# Fitting a nanobody to a plant nuclear pore protein

The starting design was a 126-residue nanobody with no reliably predicted position on its target, a nuclear pore protein from flowering plants (Mesangiospermae), or possibly one domain of it.

Target sequence: MELLMEILLWDGGIQLLLGPSGMGEGELKKYMMDWRSRQQFLLEAAHRCQEAGLYDKDVEIHKRVGAFAMALQTINKCLSDAVSAMAWSMLDGESRAAALIHSGNEILETTRNSSEASIQEKDLISKQQTVLRQLEAHPLLQKQYASYLP

Starting nanobody: QVQLQESGGGLVQAGGSLRLSCAASGSIFSRNASGWYRQAPGKEREFVAGILPNGKTYYADSVKGRFTISRDNAKNTVYLQMNSLKPEDTAVYYCAVARVTLLGDDIPIGVKIDYWGQGTQVTVSS

Predicted starting complex, target first:
């Protein structure tokens, strides 16, 4: 288990163990046949990524396991950190804001096209959507966001 | 009129530690946000760390994990503990009192500095 965890943290480790983005398959099931064991392992991996500050991996792993509310929560945390950094620095924000907003909107589109979410998961997604819209509408992000549009 | 006085700066070797203090004339830190900024020669003043009246803290990426901001309301003093110092931390460090606009309880979306200290020099040698 620890070796598989270390592989996940390498460059390309998610693609190796979980497959290419959009395919949904990967090498991990060769080592863990049980679906619930794979889910628990991946959620632990996401937790370690969050503690290590590897938020892109945190988001990707949560997306791959269908934990979209958790992925959105990480996105909103990163976006609020970016807004806070701009506010404290009294300067324009960082380039990551546009990528974070895009990733959040992709997740929302995915959940809109899926009928599998529980009532509880739908409620959690709705709460995170509200936070994302408030952050996206903030004037500092609107200025920064516009500078990255073609 | 508020006066802010920094202390604790000096010369330190890389890898070392310093603790900066900022004392205020009056009970200002319990009601206001405060923070530390720094300015190296030839560079613009940059954010280092901030603390809200509710105690939440914020750090620049360059100092996360190495620096800790704290507050003692009874002493009307804000501190910056600086560990694992690097030559690039060399700067004049300024204490600041700020008004912060929040989204919800804890997301700063606007910061205005009301008062600056006079600064204390920190020099980190290799």
């Amino acid at each position: 288990m620890e070796l598989l965890m270390e592989i996940l943290l390498w460059d390309g480790g998610i693609q190796l163990l979980l497959g290419p983005s959009g395919m949904g398959e990967g090498e991990l099931k060769k080592y863990m046949m049980d679906w619930r064991s794979r889910q628990q392992f991946l959620l632990e991996a996401a937790h370690r990524c969050q503690e290590a500050g590897l938020y892109d991996k945190d988001v990707e792993i949560h997306k791959r396991v269908g934990a979209f509310a958790m992925a959105l929560q990480t996105i909103n945390k990163c976006l609020s950190d970016a807004v806070s950094a701009m506010a404290w620095s009294m300067l324009d924000g960082e380039s990551r804001a546009a990528a974070l907003i895009h990733s959040g909107n992709e997740i929302l589109e995915t959940t809109r096209n899926s009928s599998e979410a529980s009532i509880q998961e739908k409620d959690l997604i709705s709460k995170q959507q509200t936070v994302l819209r408030q952050l996206e509408a903030h004037p500092l992000l609107q200025k920064q966001y516009a500078s990255y549009l073609p | 009129q508020v006066q802010l006085q920094e202390s604790g700066g000096g010369l330190v070797q890389a890898g070392g530690s310093l603790r900066l203090s900022c004392a205020a004339s009056g009970s200002i830190f319990s009601r206001n946000a405060s923070g530390w900024y720094r300015q190296a020669p030839g560079k613009e003043r940059e954010f280092v760390a901030g603390i809200l009246p509710n105690g939440k803290t914020y750090y620049a990426d360059s100092v996360k994990g190495r620096f800790t901001i704290s507050r003692d309301n009874a002493k009307n003093t804000v501190y910056l503990q600086m560990n694992s110092l690097k030559p690039e931390d060399t700067a004049v460090y300024y204490c600041a009192v700020a008004r912060v606009t929040l989204l919800g309880d804890d997301i700063p979306i606007g910061v205005k500095i009301d008062y600056w200290g006079q600064g204390t020099q920190v020099t980190v040698s290799s």

All structures and binding effects here were computed, and only experiments could confirm them. Residues are numbered sequentially along each chain, without an antibody numbering scheme. Each trial mutated the running best nanobody and was compared with it.

## Trial 1: K56R

K56R, in CDR2, was predicted to be deleterious. Neither version had a dependable placement on the target, so contacts could not explain the difference. The starting design was retained.

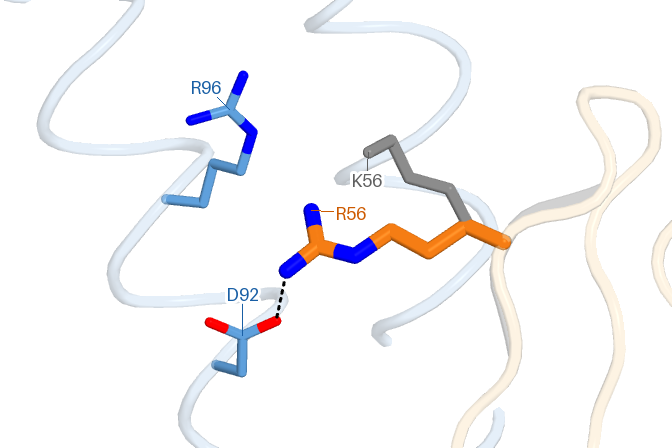
K56R is shown with target Asp92 and Arg96, the old binder overlaid on the new pose, with the old side chain gray, the new one orange and target residues blue. Dashes in these pictures mark polar contacts in a single prediction; only those that persist from model to model count as bonds in the text.

## Trial 2: P108V/G110V

P108V/G110V, in CDR3, was predicted to strengthen binding and became the running best. A defined pose emerged, in which binder Val110 made backbone hydrogen bonds to target Ser84 and His138 and rested against Ser84, Ala87 and Trp88. Binder Val108 only grazed target Ser84. Replacing flexible glycine with valine may have steadied the loop and supplied nonpolar surface, although neither mutation was tested alone.

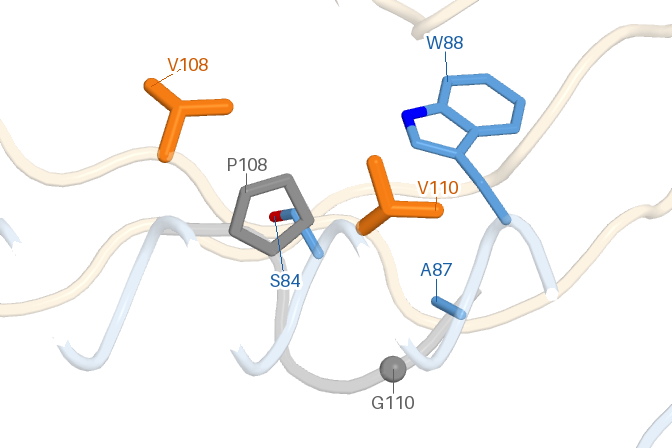
G110V and P108V appear with target Ser84, Ala87 and Trp88, the old binder overlaid on the new pose.

## Trial 3: K56R/T101K/L103P

The predicted effect of K56R/T101K/L103P was positive, and all three mutations were carried forward. Arg56 preserved the lysine's salt bridge to target Asp81, while position 101 still had no lasting contact. In CDR3, Pro103 kept the leucine's packing against target Gln134 and Leu135 and also reached Val131.

Nearby, binder Asp105 gained hydrogen bonds to target Gln73 and Gln128, and binder Ile109 met target Val83. Proline's rigidity may have organized the loop, but its contribution was not isolated.

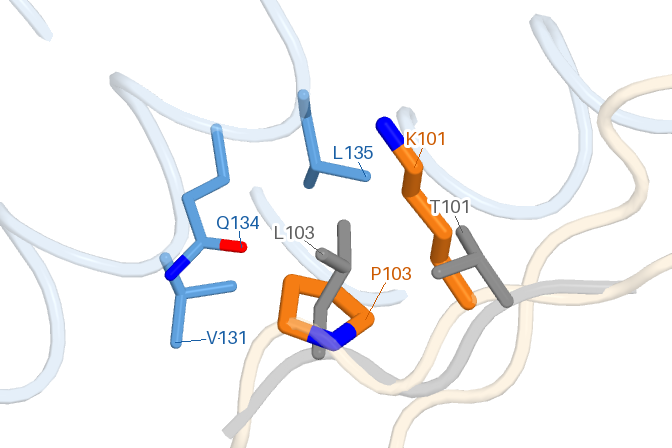
L103P and T101K are shown with target Val131, Gln134 and Leu135.

## Trial 4: R56K/P103L/V110N

R56K/P103L/V110N was predicted to weaken binding greatly and was discarded. Position 56 lost its salt bridge, Leu103 only brushed target Gln134, and Asn110 traded the valine's hydrogen bonds and packing for a faint contact with target Ala87.

The pose shifted. Binder Ile107 and Val108 found new contacts, but binder Ala33 and Tyr37 lost their packing against target Trp88, and binder Phe47 left target Met90. Because the other mutations restored previously tolerated residues, polar asparagine in a largely nonpolar site was the likeliest cause.

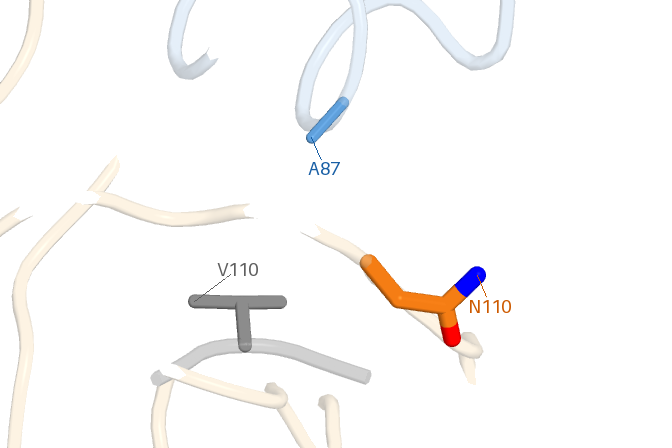
V110N appears with target Ala87, the old binder overlaid on the new pose.

## Trial 5: I51V/Y59I/P103S

For I51V/Y59I/P103S, the predicted effect was negative, leaving the running best unchanged. In CDR2, position 51 still skimmed target Trp88, while Ile59 lost the tyrosine's light contact with target Met90. Ser103 exchanged the proline's packing for a hydrogen bond to target Gln134. Binder Asp105 also lost its bond to target Gln73, and binder Ile109 left target Ser80. The new hydrogen bond apparently could not offset these losses.

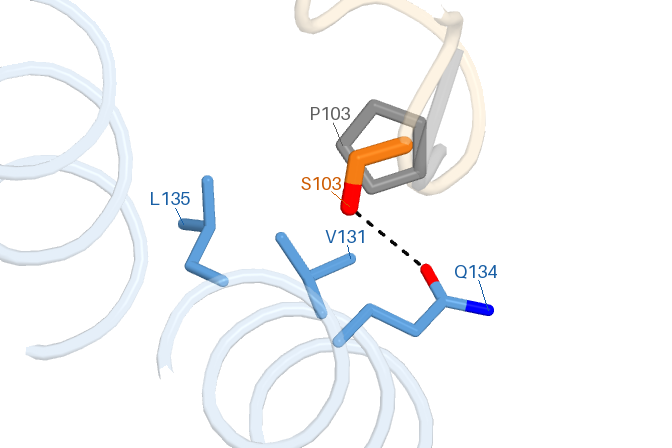
P103S is shown with target Val131, Gln134 and Leu135.

## Trial 6: V110F/I113V

The CDR3 pair V110F/I113V was predicted to be strongly deleterious and was dropped. Val110 had fitted against target Ser84, Ala87 and Trp88, whereas Ile113 had lacked a stable contact. The variant could not be placed reliably, perhaps because phenylalanine was too bulky for the valine's site.

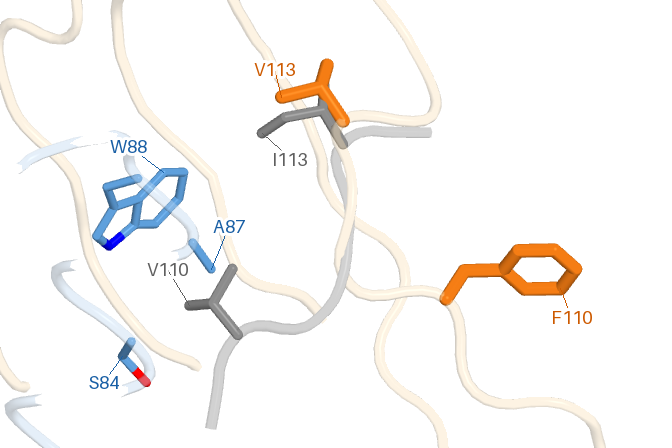
V110F and I113V appear with target Ser84, Ala87 and Trp88, the variant overlaid on the earlier pose.

## Trial 7: G35N/D105P

G35N/D105P had a large negative predicted effect and was not kept. In CDR1, Asn35 pressed against target Trp88, which glycine had only grazed. Pro105, lacking a carboxylate, lost the hydrogen bonds to target Gln73 and Gln128.

Binder Leu52, Asp106 and Ile107 gained packing, while binder Phe47, Ala98 and Pro103 lost theirs against target Met90, Trp88 and Gln134, respectively. Either crowding near the tryptophan or disruption of CDR3 could have been responsible.

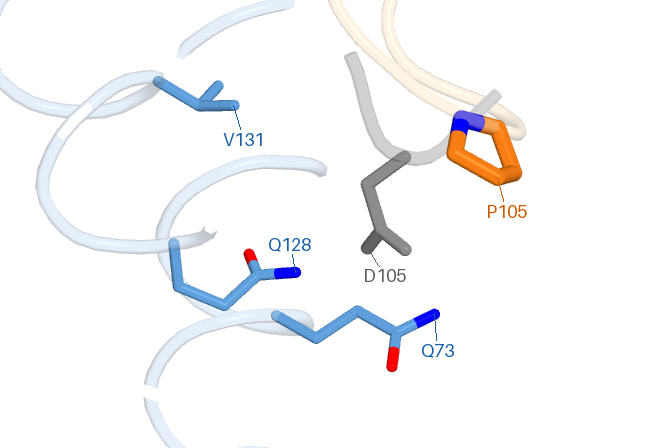
D105P is shown with target Gln73, Gln128 and Val131.

## Trial 8: D114T

D114T was predicted to be neutral. Neither aspartate nor threonine at this CDR3 position made a persistent target contact, which suggested that its charge mattered little. The running best kept Asp114.

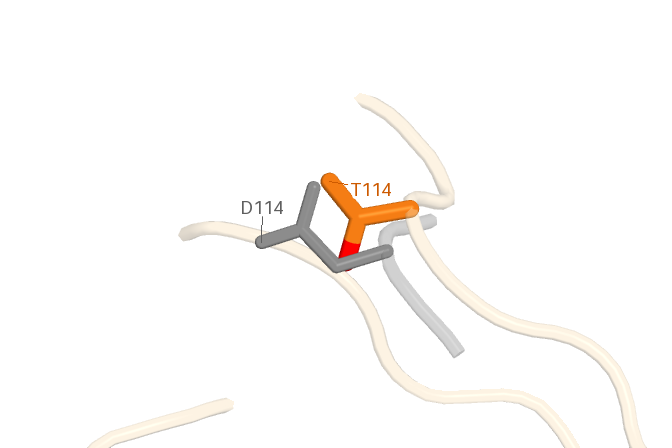
D114T is shown with no target residue near enough to draw.

## Trial 9: Y59P/V108M

Y59P/V108M was predicted to weaken binding and was set aside. Pro59 lost the marginal contact with target Met90, and Met108, despite its length, touched target Ser84 only lightly, as valine had. Binder Asp105 lost its hydrogen bonds to target Gln73 and Gln128, suggesting that peripheral mutations had indirectly disturbed CDR3.

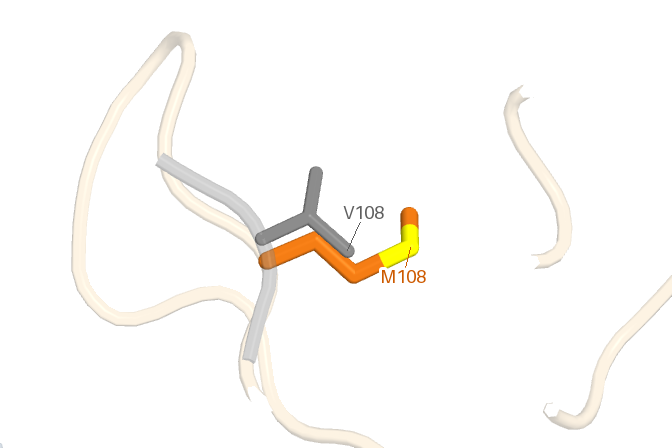
V108M is shown with no target residue near enough to draw.

## Trial 10: I109L/V110A

With I109L/V110A, the predicted effect was strongly negative, and the running best stood. Ile109 had lain against target Ser80, Val83 and Leu135, beside the site occupied by binder Val110. No dependable pose remained. Both replacements were hydrophobic, so this CDR3 segment probably depended on side-chain size or branching as well.

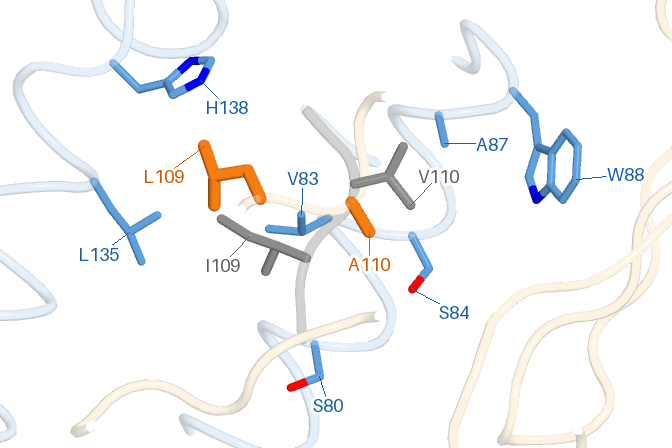
I109L and V110A appear with target Ser80, Val83, Ser84, Ala87, Trp88, Leu135 and His138.

## Trial 11: Y58V/I107E/V110I

Y58V/I107E/V110I was predicted to weaken binding sharply and was rejected. Its placement was uncertain, and any of the mutations could have contributed. Y58V removed a CDR2 side chain that had hydrogen-bonded to target Asp81 and covered Ser84, Trp88 and Met90. I107E put a charge where isoleucine had leaned on target Asn76, and V110I enlarged a residue in an apparently snug site.

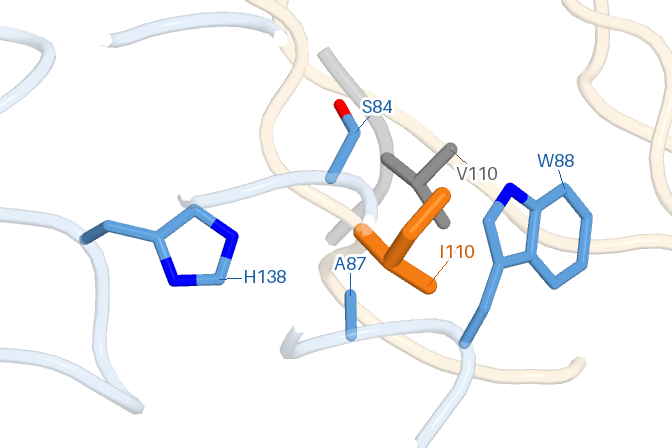
V110I appears with target Ser84, Ala87, Trp88 and His138, the variant overlaid on the earlier pose.

## Trial 12: R99E

R99E was predicted to be beneficial and joined the running best. Neither residue at this CDR3 position engaged the target consistently, so contacts did not explain the gain. The charge reversal may have altered loop conformation or longer-range electrostatics.

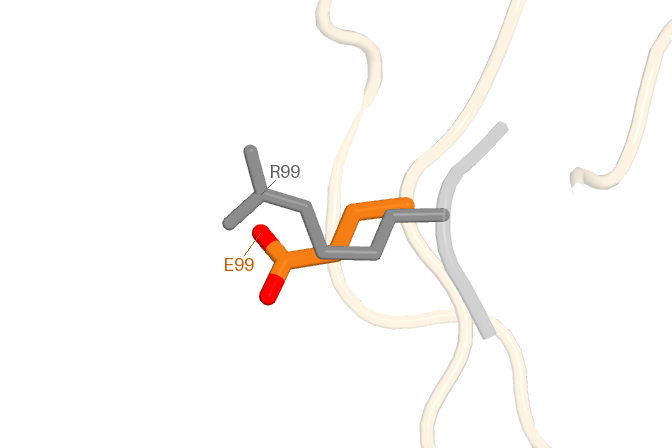
R99E is shown with no target residue near enough to draw.

## Trial 13: G50K/G104R

G50K/G104R was predicted to be highly deleterious and was discarded. Gly50 in CDR2 had lightly touched target Trp88, as had Gly104 in CDR3 with target Val131. The variant lacked a credible pose, possibly because a long, charged side chain fitted poorly beside one or both of these hydrophobic residues.

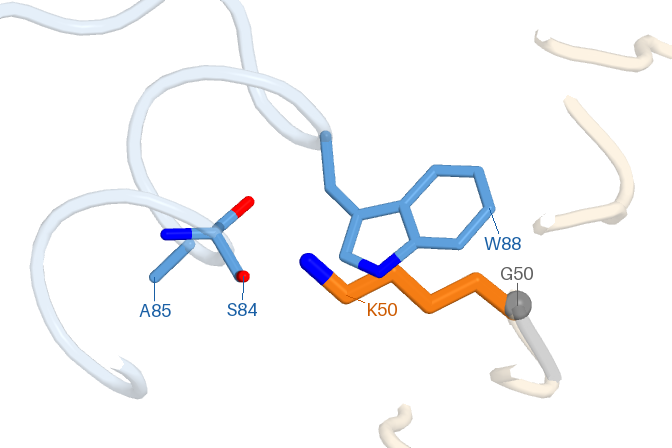
G50K appears with target Ser84, Ala85 and Trp88, the variant overlaid on the earlier pose.

## Trial 14: G35R

On its own, G35R was predicted to weaken binding severely, so glycine stayed. Gly35 had just reached target Trp88, and with arginine the nanobody had no reliable placement. Glycine probably left room for the target's indole ring, a reading also consistent with the Asn35 variant in trial 7. A residue with little contact could thus still be hard to replace.

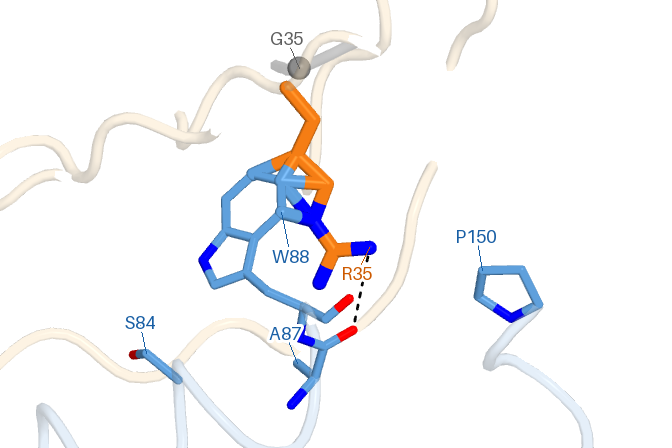
G35R is shown with target Ser84, Ala87, Trp88 and Pro150.

## Trial 15: L52F/D105S

The predicted effect of L52F/D105S was strongly negative, and neither mutation was retained. Leu52 in CDR2 had skirted target Trp88, while Asp105 had bonded to target Gln73 and Gln128. Afterward the pose was undefined. Phenylalanine may have crowded the tryptophan, or the shorter serine may have fallen short of the glutamines.

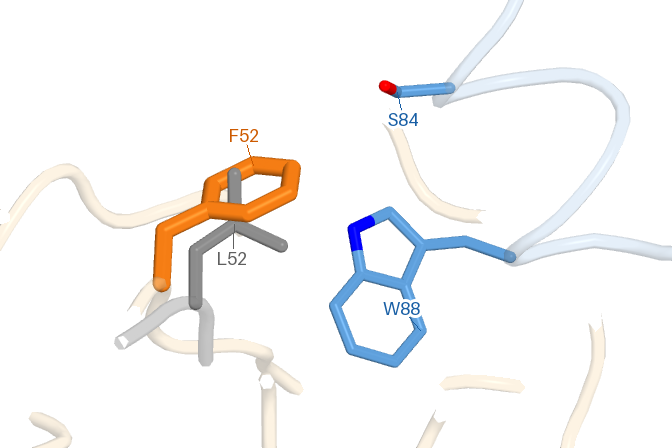
L52F is shown with target Ser84 and Trp88.

## Trial 16: S34G/L102Y/V111I

S34G/L102Y/V111I was predicted to strengthen binding and became the running best. Position 34 in CDR1 still grazed target Trp88. In CDR3, position 102 remained without a lasting contact, and Ile111 sat against target Pro139 as valine had. Isoleucine may have covered the proline ring better, but the unchanged contacts identified no cause.

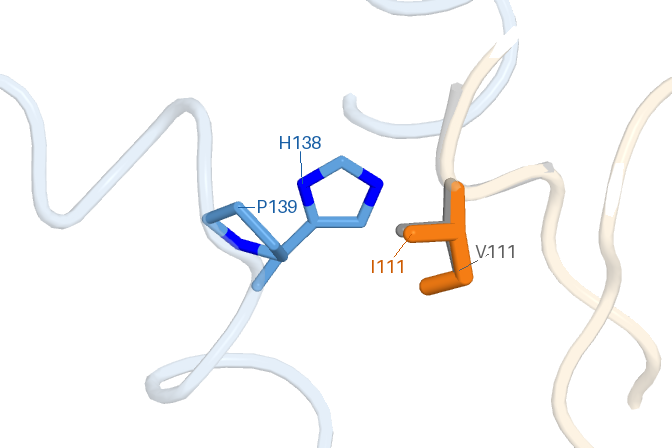
V111I is shown with target His138 and Pro139.

## Trial 17: P103L/G104A/I111V

P103L/G104A/I111V was predicted to be deleterious and was not adopted. Leu103 maintained packing against target Gln134 and Leu135, and Ala104 replaced a faint contact with target Val131 with a backbone hydrogen bond to Gln134. Val111, however, only brushed target Ala87, His138 and Pro139.

Although binder Ile109 gained contact with target His138, binder Asp105 lost its bond to target Gln73 and binder Ile107 left target Asn76. Looser packing at position 111 and a less constrained loop may have outweighed the gains.

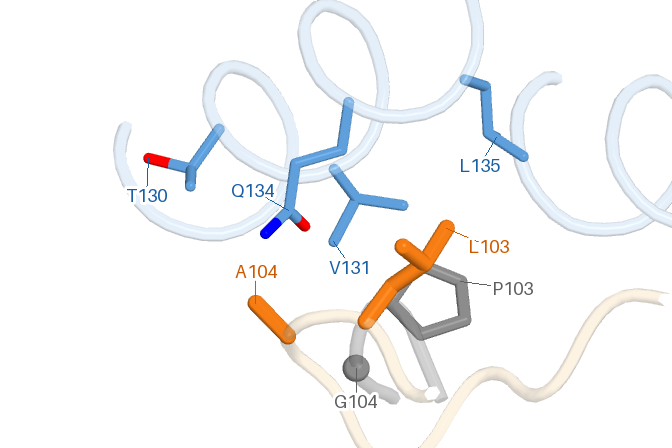
P103L and G104A appear with target Thr130, Val131, Gln134 and Leu135.

## The final design and what the target favors

The best design came from trial 16 and carried S34G/K56R/R99E/T101K/L102Y/L103P/P108V/G110V/V111I. It was predicted to bind far better than the start, with a confidently modelled interface on a mostly helical surface.

Final nanobody: QVQLQESGGGLVQAGGSLRLSCAASGSIFSRNAGGWYRQAPGKEREFVAGILPNGRTYYADSVKGRFTISRDNAKNTVYLQMNSLKPEDTAVYYCAVAEVKYPGDDIVIVIKIDYWGQGTQVTVSS

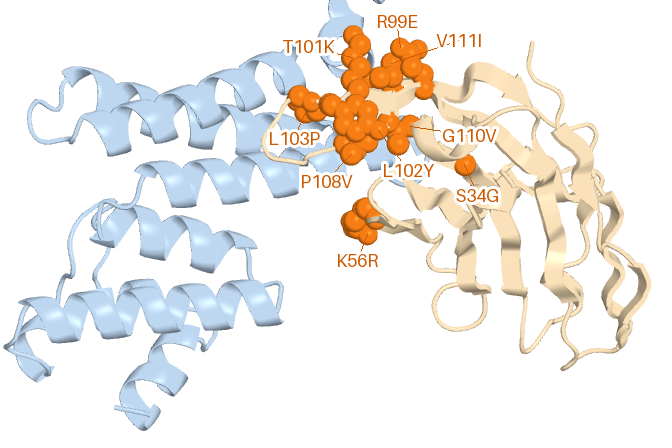
The final complex is shown with the target pale blue, the binder pale orange and side chains that differ from the start as orange spheres.

The predictions favored a binder that cradled target Trp88 with nonpolar and aromatic side chains: Ala33, Leu52, Tyr58, Ala98, Val110 and Ile113, together with framework Tyr37 and Phe47. Binder Tyr37 also hydrogen-bonded to the tryptophan's backbone, and Phe47 and Tyr58 covered target Met90. Polar partners completed the fit, with positively charged Arg56 and hydrogen-bonding Tyr58 facing target Asp81, and acidic Asp105 facing target Gln73 and Gln128.

In CDR3, the favored residue at position 110 was valine, since every variant that replaced it fared far worse, though always alongside other mutations. Around it, the predictions favored proline at 103 against target Gln134 and Leu135, and isoleucines at 107, 109 and 111 along the helical surface. Glutamate at 99 was preferred to arginine without any steady contact.

The predictions argued against enlarging binder Gly35 and, less directly, against bulk at positions 50 and 52 or the loss of Asp105. They also gave no support to trading established packing for a new hydrogen bond to target Gln134.